# Side-chain replacements in a minibinder against nitrogen regulatory protein P-II

The surface this binder covers on nitrogen regulatory protein P-II takes in a short helical segment, the neighbouring strands and a long loop, with hydrophobic side chains lying among charged ones. The 72-residue minibinder meets it mainly through two helices. All structures here are computer models, and every effect on binding is predicted from them rather than measured.

Target sequence: MKKIEAIIKPFKLDEVKEALHEIGLQGITVTEAKGFGRQKGHTELYRGAEYVVDFLPKVKIELVIEDALVERAIEAIQQAAQTGRIGDGKIFVYAIEEAIRIRTGERGGDAI

Starting binder: EEEEEKEFKKFLKQFEKIYNAYEDYKYEGEEPDELIYSFSFGGRTYTANLKDPSAELLLQRAFRLYMAWRSR

A model of the two together, with the target as the first chain:
Amino acid sequence: MKKIEAIIKPFKLDEVKEALHEIGLQGITVTEAKGFGRQKGHTELYRGAEYVVDFLPKVKIELVIEDALVERAIEAIQQAAQTGRIGDGKIFVYAIEEAIRIRTGERGGDAI
Amino acid sequence: EEEEEKEFKKFLKQFEKIYNAYEDYKYEGEEPDELIYSFSFGGRTYTANLKDPSAELLLQRAFRLYMAWRSR
């Protein structure tokens, strides 16, 4: 059982949701995030002082799935979210020791 | 309903365009083709010059409106 955490560009969220839905994955959590990377670009003057660009918006998608679905989920997310540009994001895969449905106390695969 | 979806698709394309231009200019150091970017949402038009601090605010506003719309 694995947790998939994907950090993607915001305007790709709908495409990723649709791709996951097509492989039967519907229980996802979406979080607003802000990313900061190495800045190589322009710094502009404002009122004679240099100002620094802050963070870029990102979206974090989380889901917990059975091991058998992990590679399909990764492929679906990657293909839907990639643009070929820097900043397309990353996918992290975590081993999950236990999942527990709060309402029923079901555990493991029955809880996801 | 159908009209709202068309407006949202247009907004989404504008959001992507602003995002890419901002990233290219601020993070990749590329000179932009255009300096003035806009999006329209809910009958309002929001505009900023990429070289102004307001460009980040434009991007953040587009993001927040997108997320709010999707929560409905």

Each candidate makes one replacement in the best design so far and is compared with that design.

## M67K

Binder M67, on helix 2, lies against target L13, E32 and V59. Lysine here is expected to reduce affinity. The model cannot place it reliably, but a charge may be poorly tolerated beside L13 and V59, even with an acid nearby.

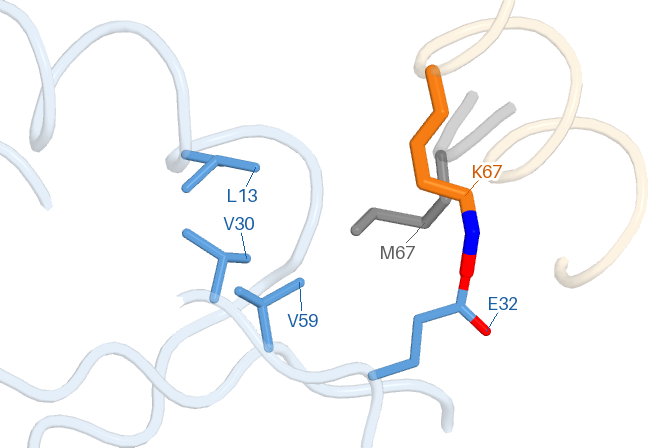
M67K with target L13, V30, E32 and V59, showing the old side chain in gray, the new one in orange and target residues in blue. The close-ups each come from a single predicted structure, whose polar contacts are dashed; only those that persist from model to model count as bonds in the text.

## Y19F

On binder helix 1, Y19 nestles among target K9, P10, F11, L56 and P57, and hydrogen bonds to K58 and the P57 backbone. Removing its hydroxyl is predicted to be harmful. The resulting geometry is uncertain, though phenylalanine's inability to form side-chain hydrogen bonds is a plausible cause.

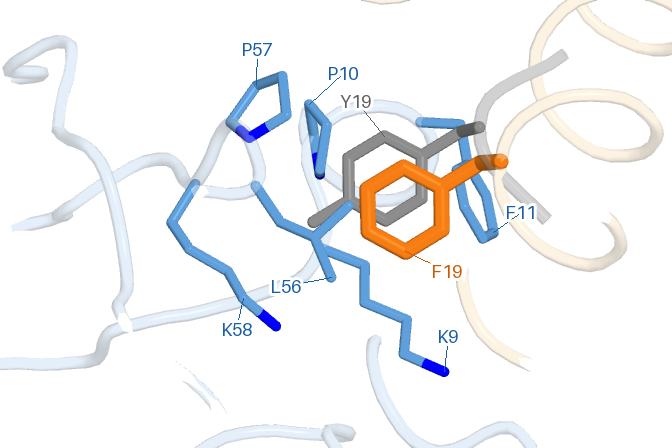
Y19F among target K9, P10, F11, L56, P57 and K58.

## L12T

L12 of binder helix 1 rests against target F11. With threonine, the candidate is expected to be a stronger binder, and it becomes the best design so far. T12 only grazes F11, but binder F15 and Y66 now reach that ring, while binder F63 loses target V59. A smaller residue may give its neighbours room to close around F11.

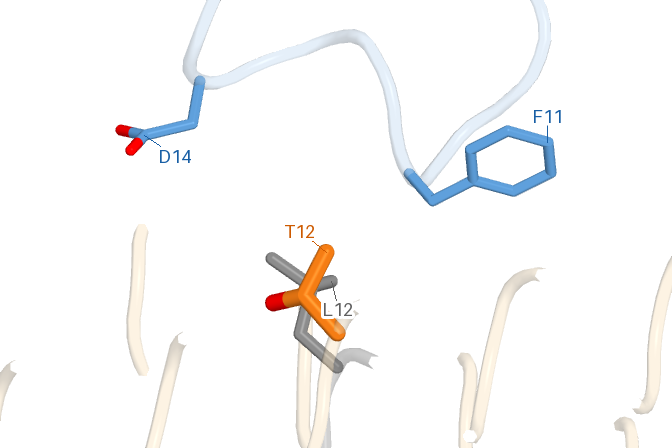
L12T beside target F11 and D14.

## E16L

Binder E16, a helical turn further on, also leans on target F11. Leucine is expected to reduce affinity sharply. No dependable arrangement emerges, so contacts cannot explain why a hydrophobic residue fares so poorly beside an aromatic ring.

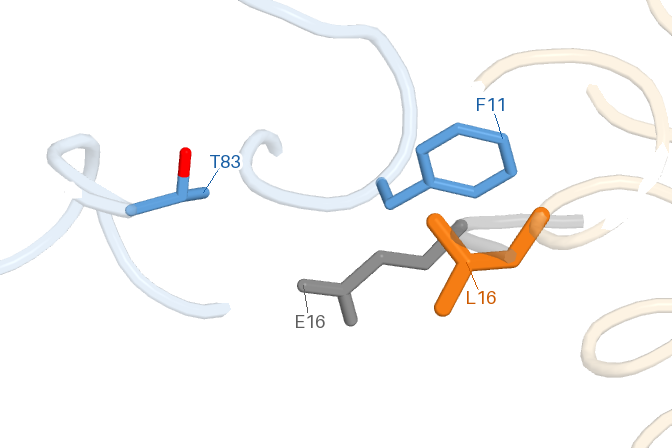
E16L with target F11 and T83.

## F15W

The ring of binder F15 covers target P10 and F11. Enlarging it to tryptophan is predicted to be very harmful. W15 keeps both partners, but binder Y66 loses them, and binder M67 loses target V59. The indole may crowd out Y66, a cost that new contacts elsewhere, including a salt bridge from binder E23 to target R85, apparently do not repay.

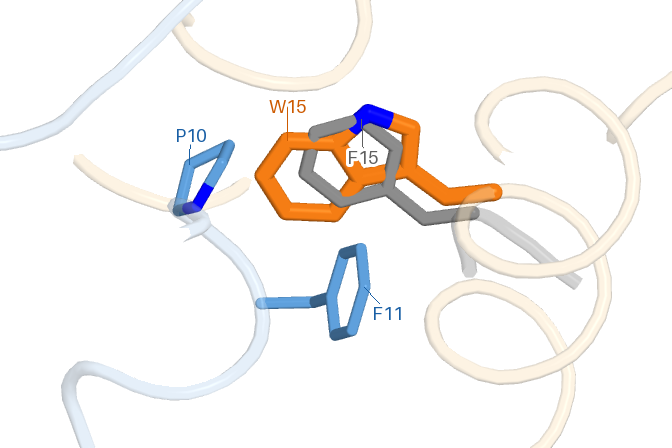
F15W next to target P10 and F11.

## R70H

Near the end of helix 2, binder R70 touches target D14 and forms a salt bridge with it. Histidine is predicted to be harmless but no real improvement, so arginine stays. H70 hydrogen bonds to D14 and contacts target L13, which may roughly offset the lost charge pair.

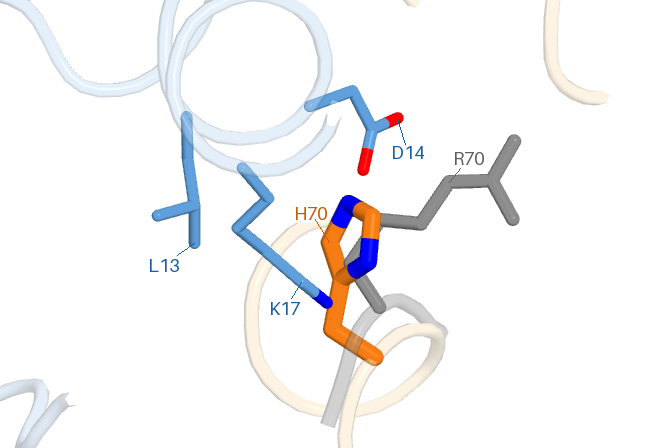
R70H with target L13, D14 and K17.

## M67R

Binder M67 still sits against target L13, E32 and V59. The arginine candidate is expected to be a much weaker binder. Its placement is unresolved, but as with lysine, a charge probably suits this partly hydrophobic site poorly.

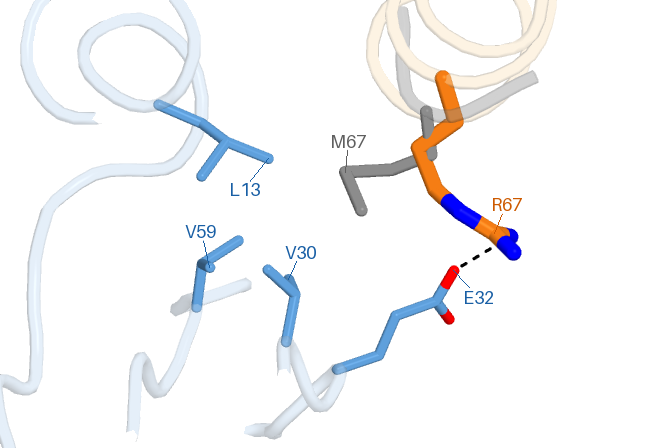
M67R beside target L13, V30, E32 and V59.

## D24Y

Binder D24, late in helix 1, makes a salt bridge with target R85. Tyrosine is expected to reduce affinity. It finds no steady partner, and hydrogen bonds from binder N20, K26 and E31 to target R85, G41 and H42, respectively, disappear. The charge pair may help hold this end of the helix against the target's loops.

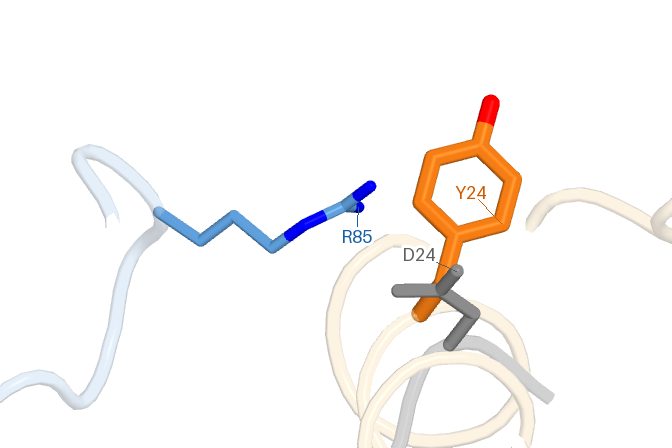
D24Y with target R85.

## M67F

Here an aromatic ring replaces binder M67 between target L13, E32 and V59. The replacement is predicted to be harmful. F67 contacts target V30 and E32 but leaves L13 and V59, while binder K26 picks up target V53. Hydrophobicity alone seems insufficient, and methionine's slender, flexible shape probably matters too.

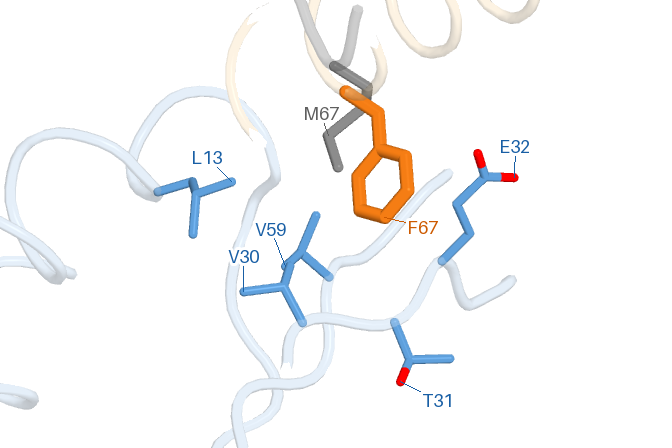
M67F among target L13, V30, T31, E32 and V59.

## N20Y

On helix 1, binder N20 lies along target R85 and hydrogen bonds to it. With tyrosine, the design is expected to be a weaker binder. Y20 spreads over target K9, F11 and R85, and binder E23 gains a salt bridge to R85. However, the original hydrogen bond goes, as does that between binder E31 and target H42, and these may be worth more than the added contact.

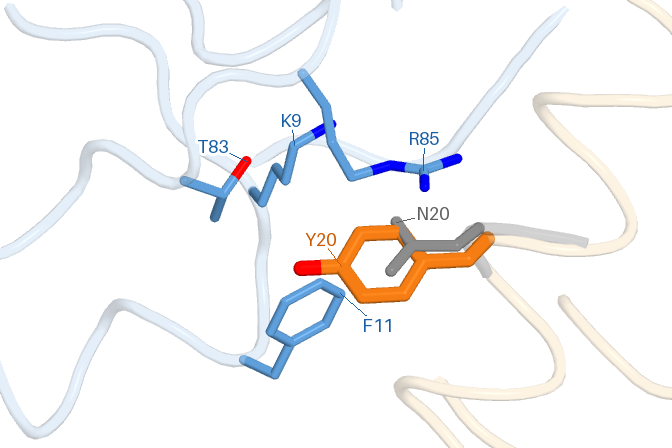
N20Y with target K9, F11, T83 and R85.

## R70L

Leucine at binder position 70 gives up the arginine's salt bridge to target D14. This replacement is expected to enhance affinity greatly, and it is carried forward alongside L12T. L70 fits against target L13 and D14. Binder F63 regains target V59 as binder M67 releases it, and binder Y66 hydrogen bonds to the target's F11 backbone. Since histidine also reaches L13 with no predicted gain, the benefit probably comes from covering it with a nonpolar side chain, together with these nearby adjustments.

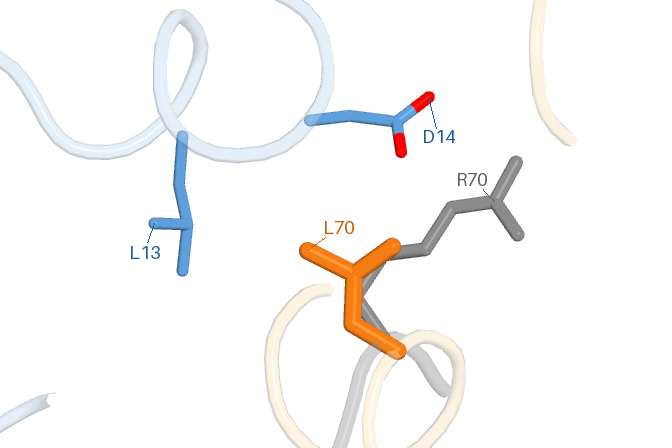
R70L beside target L13 and D14.

## M67R in the L12T+R70L design

In the best design so far, binder M67 contacts target L13 and E32. Arginine is again predicted to be very harmful. This time it is modelled in a salt bridge with E32, but its L13 contact is gone, and binder Y66 loses target P10. The charge pair seems a poor trade for hydrophobic packing.

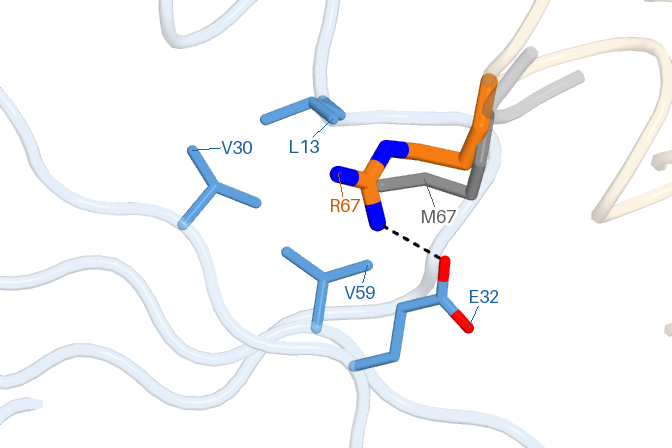
M67R with target L13, V30, E32 and V59.

## E56Y

Binder E56, on helix 2, puts its negative charge close to that of target D54. Tyrosine is expected to leave affinity about the same and is not kept. It removes the like-charge pairing and hydrogen bonds to the target's F55 backbone. Both look favorable, so the contacts leave the lack of gain unexplained.

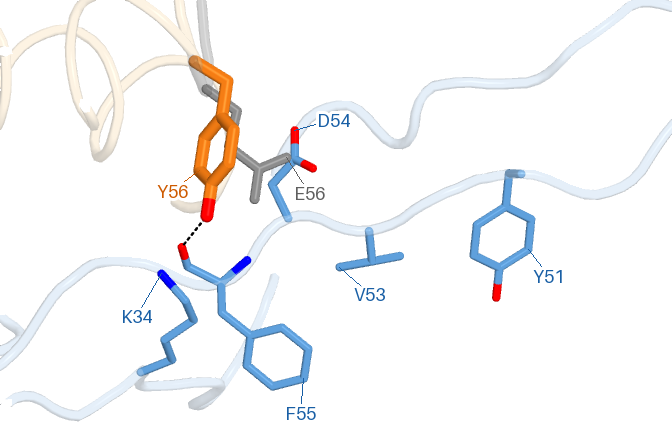
E56Y near target K34, Y51, V53, D54 and F55.

## Y19L

The ring of binder Y19 spans target K9, P10, F11, L56 and P57, and the residue hydrogen bonds to P57 and K58. The leucine candidate is expected to be a far weaker binder. Its position cannot be assigned with confidence, but a larger penalty than phenylalanine's suggests that ring and hydroxyl both contribute, although the two are tested in different backgrounds.

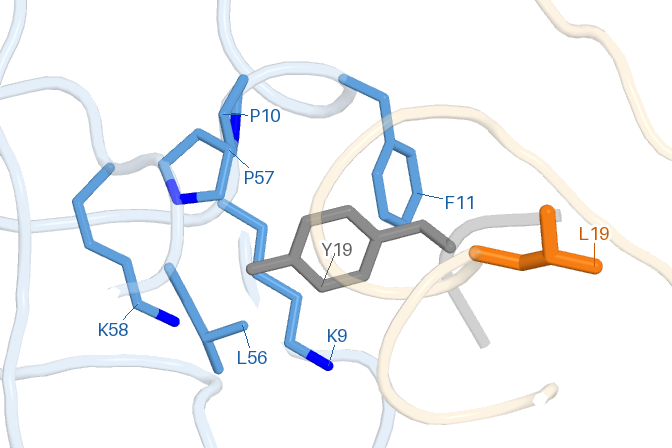
Y19L among target K9, P10, F11, L56, P57 and K58.

## S71A

Binder S71, at the end of helix 2, has no persistent contact with the target. Alanine is predicted to be neutral, and serine stays. A71 likewise finds no partner, which probably explains the indifference, although a hydrogen bond appears elsewhere between binder Y27 and the target's F55 backbone.

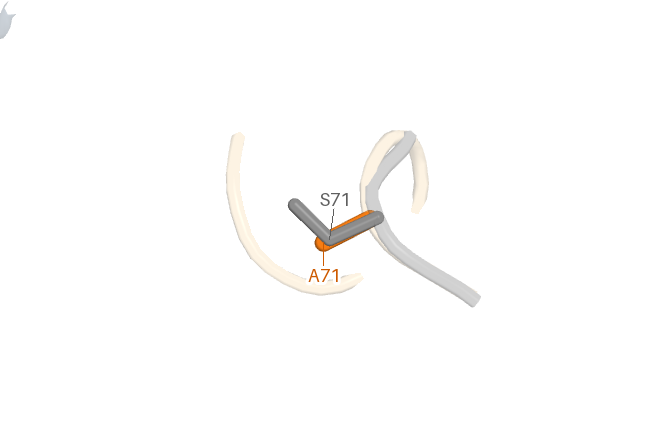
S71A, with no target residue close enough to draw.

## E31K

From a binder loop, E31 hydrogen bonds to target H42. Reversing its charge is expected to make little difference to affinity, and the replacement is not adopted. K31 merely brushes H42, while binder Y27 gains a hydrogen bond to the target's F55 backbone. The original bond may be worth little alone, or the new one may compensate.

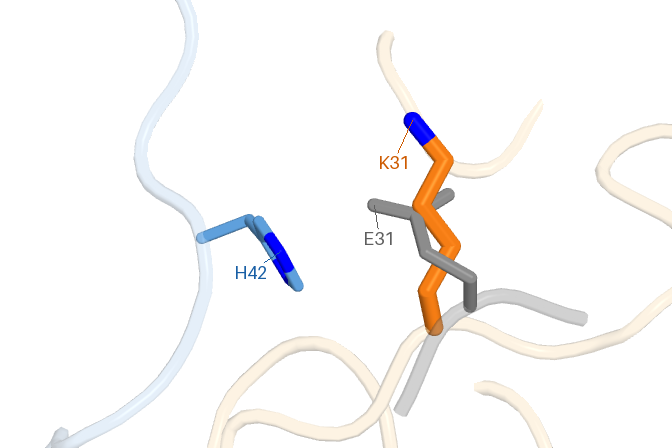
E31K beside target H42.

## L12T+R70L and what the target wants

The best design overall is L12T+R70L. It is expected to be a much stronger binder than the starting design, and its interface is modelled with confidence.

Final binder: EEEEEKEFKKFTKQFEKIYNAYEDYKYEGEEPDELIYSFSFGGRTYTANLKDPSAELLLQRAFRLYMAWLSR

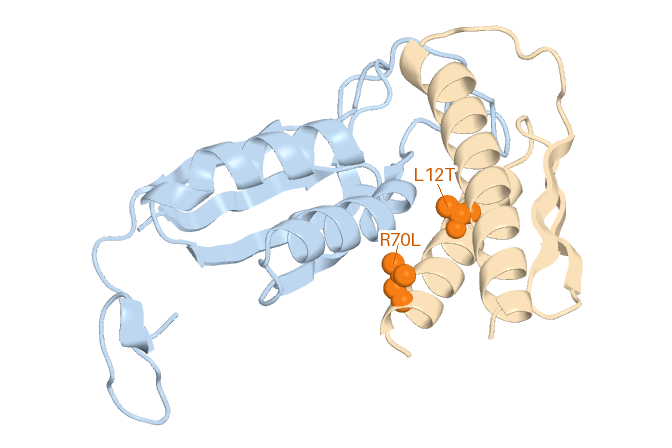
The final complex, with the target in pale blue, the binder in pale orange and the side chains changed by L12T+R70L as orange spheres.

The predictions favor a binder that closely covers target P10, F11, L13, L56, P57 and V59. The binder's aromatic F15, Y19, F63 and Y66 supply much of that cover. Among the residues tried, position 19 prefers tyrosine, with both ring and hydroxyl, and position 15 prefers phenylalanine to the bulkier tryptophan. Beside target F11, the models favor a small threonine at binder position 12 and glutamate over leucine at 16. Beside target L13, they favor flexible, uncharged methionine at binder position 67 and leucine at 70.

Around this patch, the predictions support keeping binder N20 and D24 as polar partners for target R85. Binder E23 pairs with target K9, and binder residues 25 to 27 make backbone hydrogen bonds to target loop residues 40 to 42, though these positions are untested. Binder positions 31, 56 and 71 each tolerate the one replacement tried.

The models argue against a positive charge or phenylalanine at binder position 67, and against tyrosine at 20 or 24. Around target L13 in particular, they favor well-fitted nonpolar contact over a salt bridge to a neighbouring acid.